# Changing a minibinder against TsaE

The target is the tRNA threonylcarbamoyladenosine biosynthesis protein TsaE from Gammaproteobacteria.

Target sequence: MKSILVNDEEQMYQFAKEYAQQLKPGQIIYLYGDLGAGKTTFVKGILKALGYTGNVKSPTYTLVESYEFDKFDIYHFDLYRLADPEELEWIGARDYFNQKDICFIEWPEKGKGFLPLNTTKVHIKYLAQGRQVDFY

Starting binder sequence: MTRSERKRIVAELNQEMLDVYREHKPLLKSEEGLQRFKAMLRHLARKVRTGAAVSPAGRRKFRRMLEEIRRKTRAGGISREDLERFLAQ

All structures and binding effects described here are computed, and none has been measured.

## Binder helix 3 and the target's Trp90 and Glu68 patches

Problem 1. Binder Pro56, in helix 3, has no lasting contact with the target. What does Pro56→Glu do?

Solution. Predicted binding is essentially unchanged. Glu56 also finds no partner, which probably explains why. The starting design remains the running best.

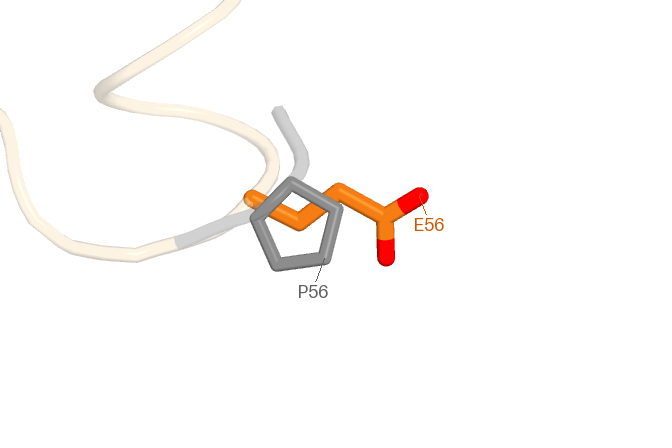
Pro56→Glu, with no target residue near enough to draw; close-ups show old side chains in gray, new ones in orange and target residues in blue. The close-ups each come from a single predicted structure, whose polar contacts are dashed; the text counts only contacts that most of the models share.

Problem 2. In binder helix 1, Leu18 rests against target Leu63, Glu87 and Trp90, while Tyr21 meets the latter two and hydrogen-bonds to target Asp84 and Glu86. Helix 2's Lys38 pairs with Glu86. How do Leu18→Ile, Tyr21→Asp and Lys38→Arg fare together?

Solution. They are predicted to weaken binding greatly and are dropped. No reliable bound structure emerges, but Asp21 plausibly hurts by replacing a ring with negative charge beside acidic residues.

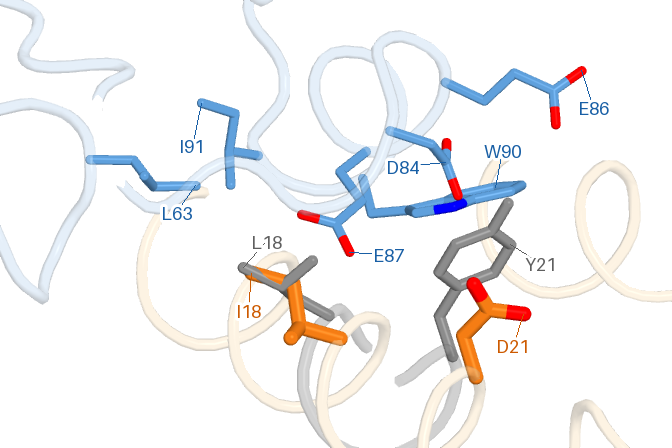
Tyr21→Asp and Leu18→Ile, overlaid on the earlier design's pose, with target Leu63, Asp84, Glu86, Glu87 and Trp90.

Problem 3. The backbone of binder Ser4, early in helix 1, hydrogen-bonds to target Glu68. What follows from Ser4→Asn?

Solution. The predicted effect is negative, so serine stays. Asn4 also hydrogen-bonds to Glu68, leaving the loss without a clear explanation.

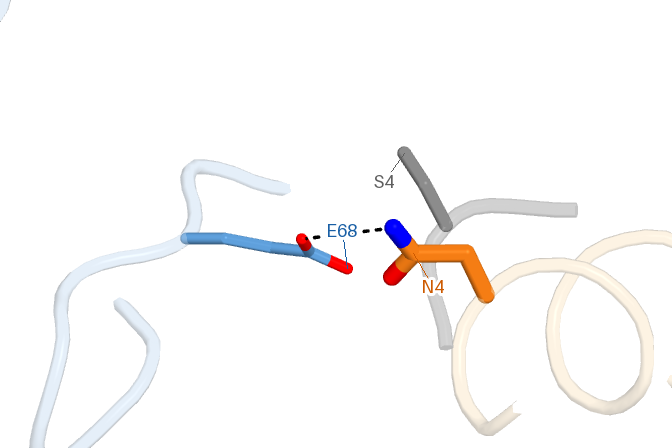
Ser4→Asn beside target Glu68.

Problem 4. Binder Tyr21 bonds to target Asp84 and Glu86 and, like Leu41 in helix 2, lies against target Trp90. What about Tyr21→Trp with Leu41→Asn?

Solution. Predicted binding is sharply reduced, and neither is kept. Both new residues reach Trp90, but Trp21 lacks tyrosine's hydrogen bonds. That loss, or polar Asn41 against an aromatic ring, could be responsible.

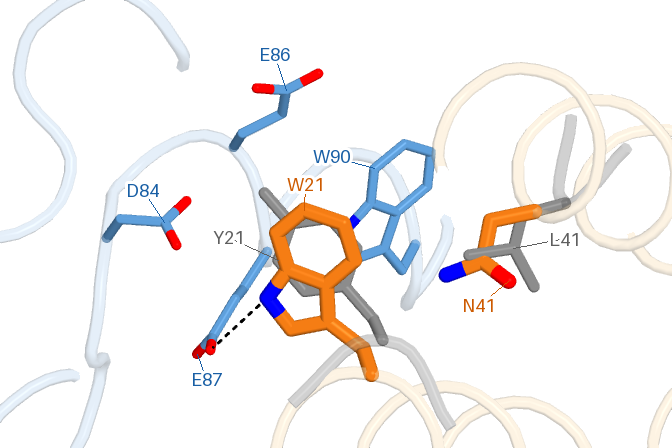
Tyr21→Trp and Leu41→Asn with target Asp84, Glu86, Glu87 and Trp90.

## The middle of binder helix 1

Problem 5. Binder Met17 only grazes target Trp90. How does Met17→Leu fare?

Solution. The change is computed to be favorable and enters the running best. Leu17 touches Trp90 just as lightly, so the contacts do not explain the gain.

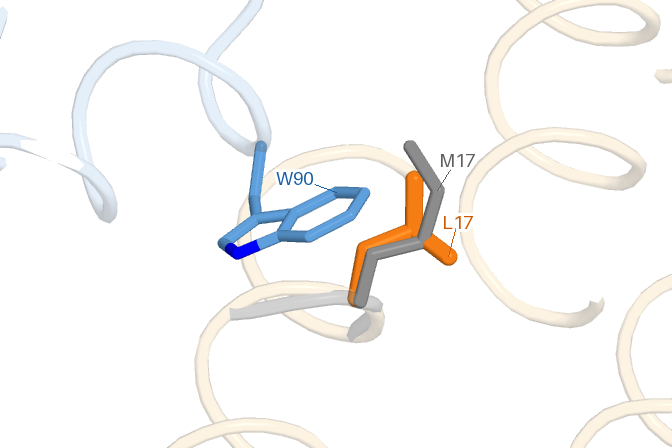
Met17→Leu near target Trp90.

Problem 6. Binder Asn14 sits against target Ile91 and hydrogen-bonds to its backbone. What does Asn14→Met do?

Solution. It is predicted to weaken binding greatly and is discarded. Met14 still meets Ile91 but makes no hydrogen bond, suggesting that this position needs a polar interaction. Binder Arg3 also loses its bond to target Phe69, and binder Arg42 its close fit against target Glu89.

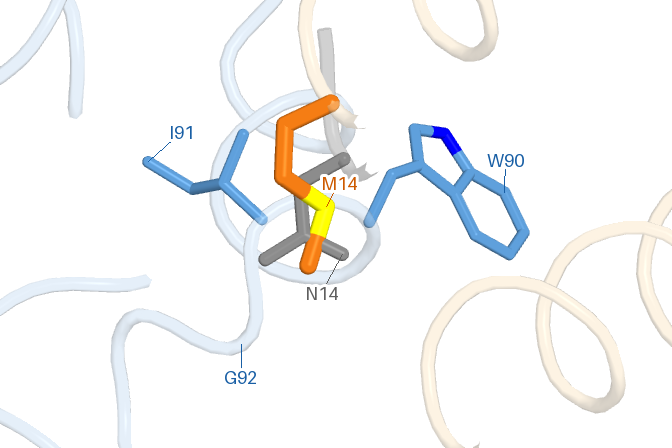
Asn14→Met with target Trp90, Ile91 and Gly92.

Problem 7. Binder Leu17 skims target Trp90, while Val10 and helix 2's Gln35 have no regular partner. What comes of Val10→Ile, Leu17→Ile and Gln35→Glu?

Solution. Predicted binding is about the same, and the running best stands. Ile17 meets Trp90 more fully, but binder Arg22 loses its bond to target Arg81, so the effects may cancel. Ile10 and Glu35 remain unengaged.

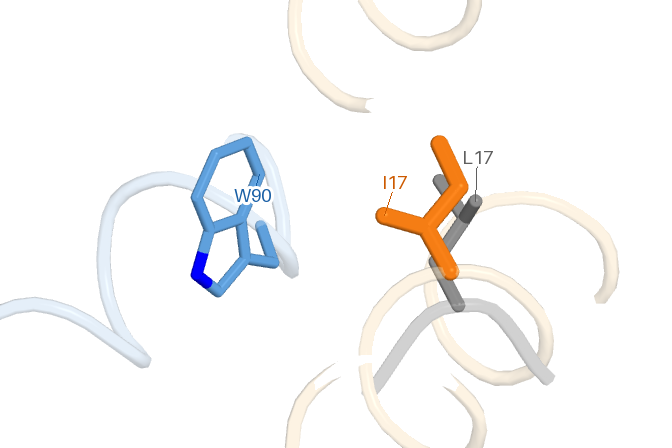
Leu17→Ile beside target Trp90.

Problem 8. Binder Gln15 brushes target Tyr61 and Thr62, and Ala39 in helix 2 makes no persistent contact. How do Gln15→Met and Ala39→Gly fare?

Solution. Predicted binding is improved, and both are carried forward. Met15 adds light contact with target Leu63 and Ile91, although binder Tyr21 loses its bond to target Asp84. Methionine may suit this largely nonpolar patch, but its effect cannot be separated from that of Gly39.

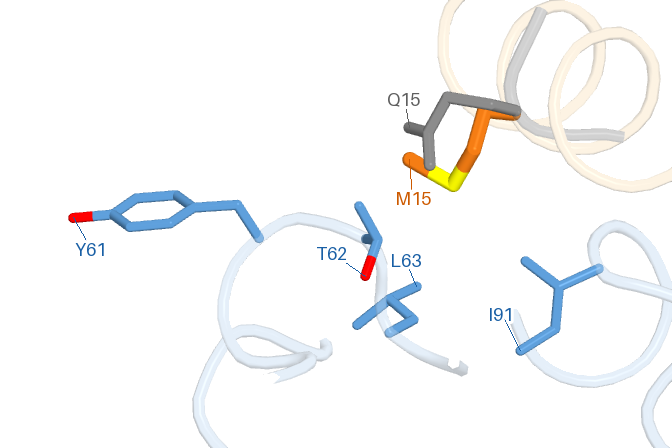
Gln15→Met with target Tyr61, Thr62, Leu63 and Ile91.

## Around the binder's arginines

Problem 9. Binder Arg3 lies along target Glu68 and pairs with Asp73. Binder Arg22 pairs with target Glu87 and bonds to Arg81's backbone, while helix 2's Arg49 grazes target Asp95. What do Arg3→His, Arg22→Ala and Arg49→Glu do?

Solution. The predicted effect is strongly negative, and none is kept. His3 only hydrogen-bonds to Asp73, Ala22 just reaches target Ala83, and Glu49 faces the like charge of Asp95. Binder Tyr21 and Arg42 lose polar contacts too. Removing positive charge from an acidic interface probably outweighs the contacts gained by binder Met15 and Asp19.

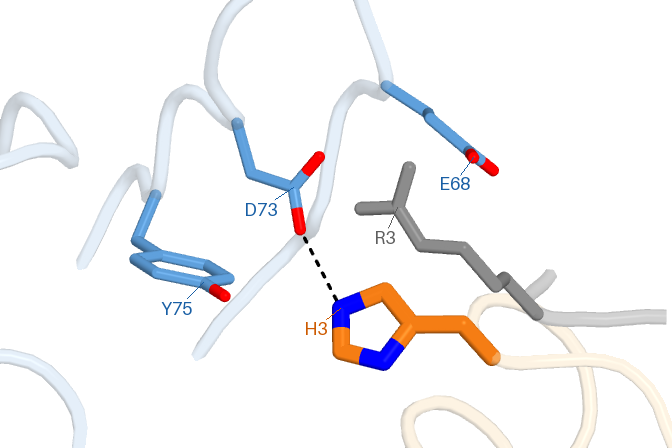
Arg3→His with target Glu68, Asp73 and Tyr75.

Problem 10. Binder Asn14 still bonds to the backbone of target Ile91, whereas Val20 in helix 1 and Ala52 in a loop lack stable contacts. What follows from Asn14→Arg, Val20→Ala and Ala52→Val?

Solution. The set is predicted to strengthen binding and joins the running best. Arg14 lies against target Ile91 and Gly92, forms a salt bridge with Asp95 and hydrogen-bonds to Tyr96. Unlike methionine, it replaces the lost bond with other polar links. This is a plausible reason, though Ala20 and Val52 could contribute indirectly.

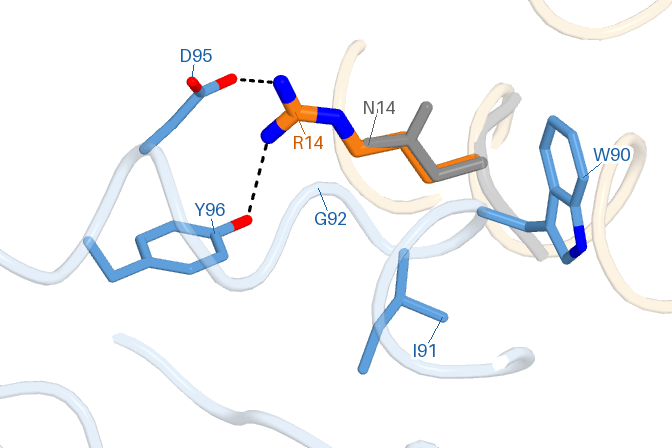
Asn14→Arg with target Ile91, Gly92, Asp95 and Tyr96.

Problem 11. Binder Ser4 bonds to target Glu68, Leu17 skims target Trp90, and Arg49 now rests on target Asp95. What about Ser4→Tyr, Leu17→Trp and Arg49→Tyr?

Solution. This step is computed to be highly unfavorable and is set aside. Three bulky rings may crowd the interface, but the modelled complex is too uncertain to tell.

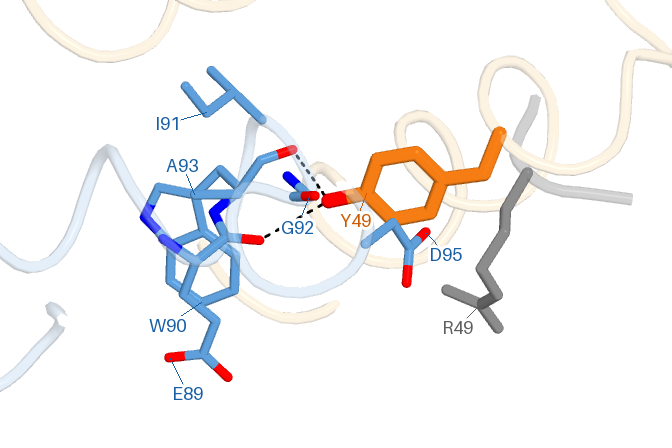
Arg49→Tyr with target Glu89, Trp90, Gly92 and Asp95.

Problem 12. Binder Leu18, Leu41 and Arg42 surround target Trp90. Leu18 also meets target Glu87 and Ile91, and Arg42 pairs with target Glu89. How do Leu18→Ser, Leu41→Tyr and Arg42→Lys fare?

Solution. Predicted binding is greatly reduced, so the running best stands. Ser18 trades its nonpolar contacts for a hydrogen bond to Glu87. Tyr41 and Lys42 still meet Trp90, but the Glu89 salt bridge disappears. Both losses probably matter.

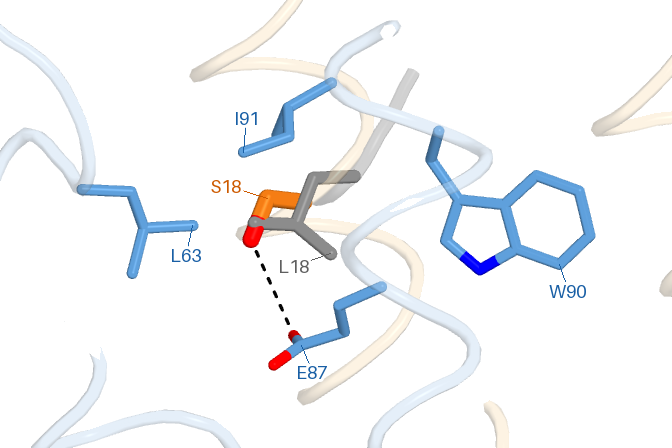
Leu18→Ser with target Leu63, Glu87, Trp90 and Ile91.

Problem 13. Binder Arg3, Lys25 and Arg42 form salt bridges with target Asp73, Asp84 and Glu89, respectively. What do Arg3→Lys, Lys25→Glu and Arg42→Gly do?

Solution. They are predicted to weaken binding severely and are dropped. Lys3 preserves arginine's contacts, so the likelier causes are Glu25 and Gly42, which each forfeit a salt bridge. Binder Leu18 also slips from target Trp90, and Tyr21 loses its bond to target Glu86.

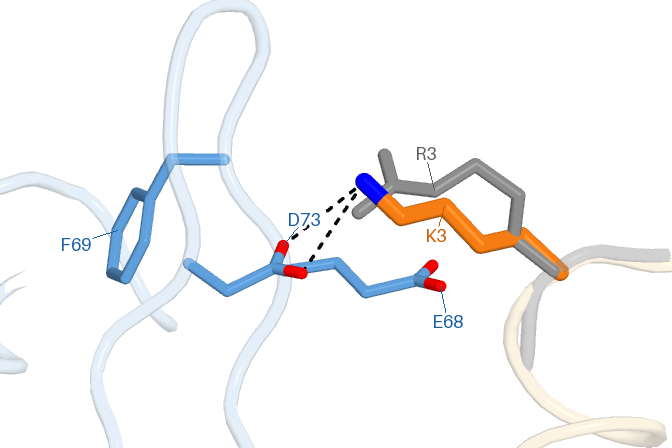
Arg3→Lys with target Glu68, Phe69 and Asp73.

Problem 14. Binder Arg22 engages target Arg81 and Glu87, and binder Arg42 spans target Glu89 and Trp90. What comes of Arg22→Ser with Arg42→Ala?

Solution. The pair is computed to be very unfavorable and is not kept. Ser22 hydrogen-bonds to Glu87 and Ala42 touches Trp90, but both salt bridges vanish, as does binder Leu18's fit against Trp90. Short, neutral side chains seem unable to replace both arginines.

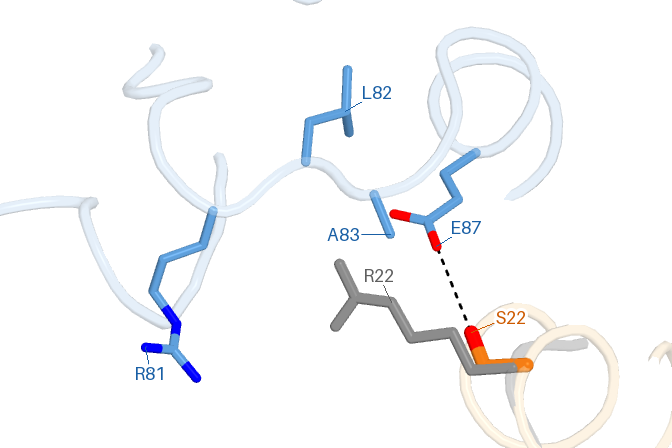
Arg22→Ser with target Arg81, Leu82, Ala83 and Glu87.

## The lysines facing target Asp73 and Glu86

Problem 15. Binder Lys7, in helix 1, pairs with target Asp73 and hydrogen-bonds to Tyr75. What does Lys7→Tyr do?

Solution. The predicted effect is roughly neutral, and lysine stays. Tyr7 lies across target Ser66, Glu68, Asp73 and Tyr75 and hydrogen-bonds to the last two, perhaps offsetting the lost salt bridge.

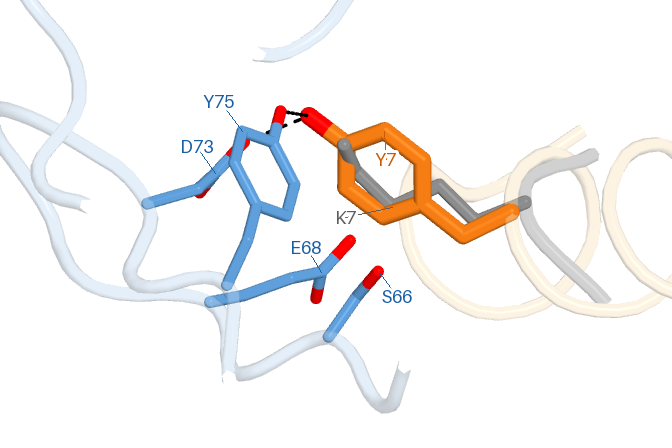
Lys7→Tyr with target Ser66, Glu68, Asp73 and Tyr75.

Problem 16. Binder Lys38 pairs with target Glu86 and leans on Trp90. How does Lys38→Arg fare alone?

Solution. Predicted binding is practically unchanged, so lysine is retained. Arg38 preserves the charge and both partners. This suggests that the loss in step 2 comes from position 18, 21 or both, although the surrounding design now differs.

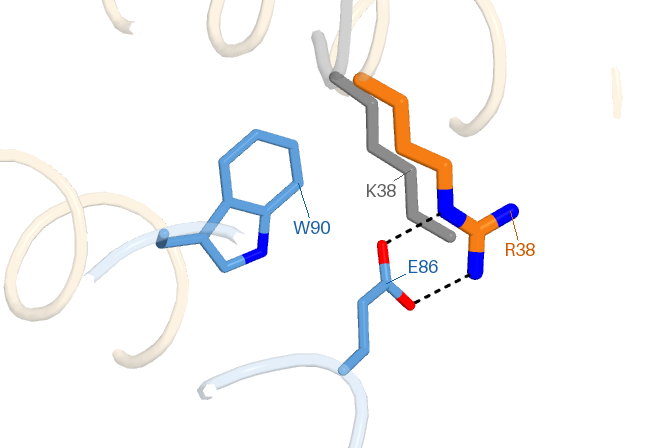
Lys38→Arg with target Glu86 and Trp90.

## The whole interface

The overall best carries Met17→Leu, Gln15→Met, Ala39→Gly, Asn14→Arg, Val20→Ala and Ala52→Val. Its interface is confidently modelled, and predicted binding is greatly improved over the start.

Final binder sequence: MTRSERKRIVAELRMELLDAYREHKPLLKSEEGLQRFKGMLRHLARKVRTGVAVSPAGRRKFRRMLEEIRRKTRAGGISREDLERFLAQ

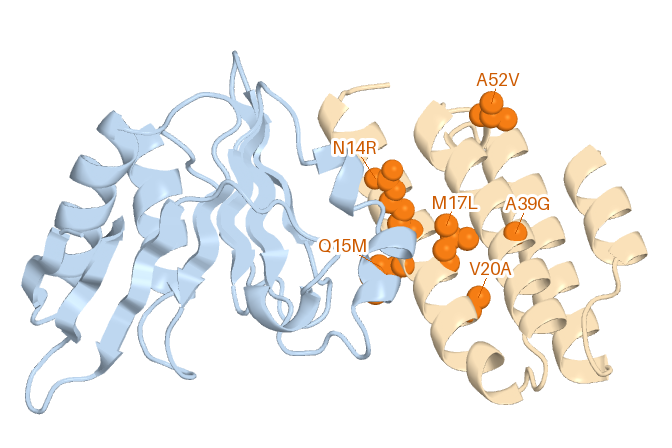
The final complex, with the target pale blue, the binder pale orange and side chains that differ from the start as orange spheres.

The predictions favor a binder that surrounds target Trp90 with nonpolar surface and meets the nearby acids with positive charge. Binder Leu18, Tyr21 and Leu41 supply that surface, with tyrosine also bonding to target Glu86. Long, basic side chains at binder positions 14, 22, 25, 38 and 42 pair with target Asp95, Glu87, Asp84, Glu86 and Glu89, respectively, while binder Arg3 and Lys7 engage target Asp73. Leucine is preferred to methionine at binder position 17, and methionine may help at 15. Position 7 tolerates tyrosine, and 38 tolerates arginine.

In the binder, the predictions disfavor asparagine at 4 and methionine at 14. On the evidence of combined changes only, they also disfavor small polar residues at 18, 21 and 41, short residues at 22 and 42, acidic residues facing the target's acids, and bulky rings introduced together at 4, 17 and 49.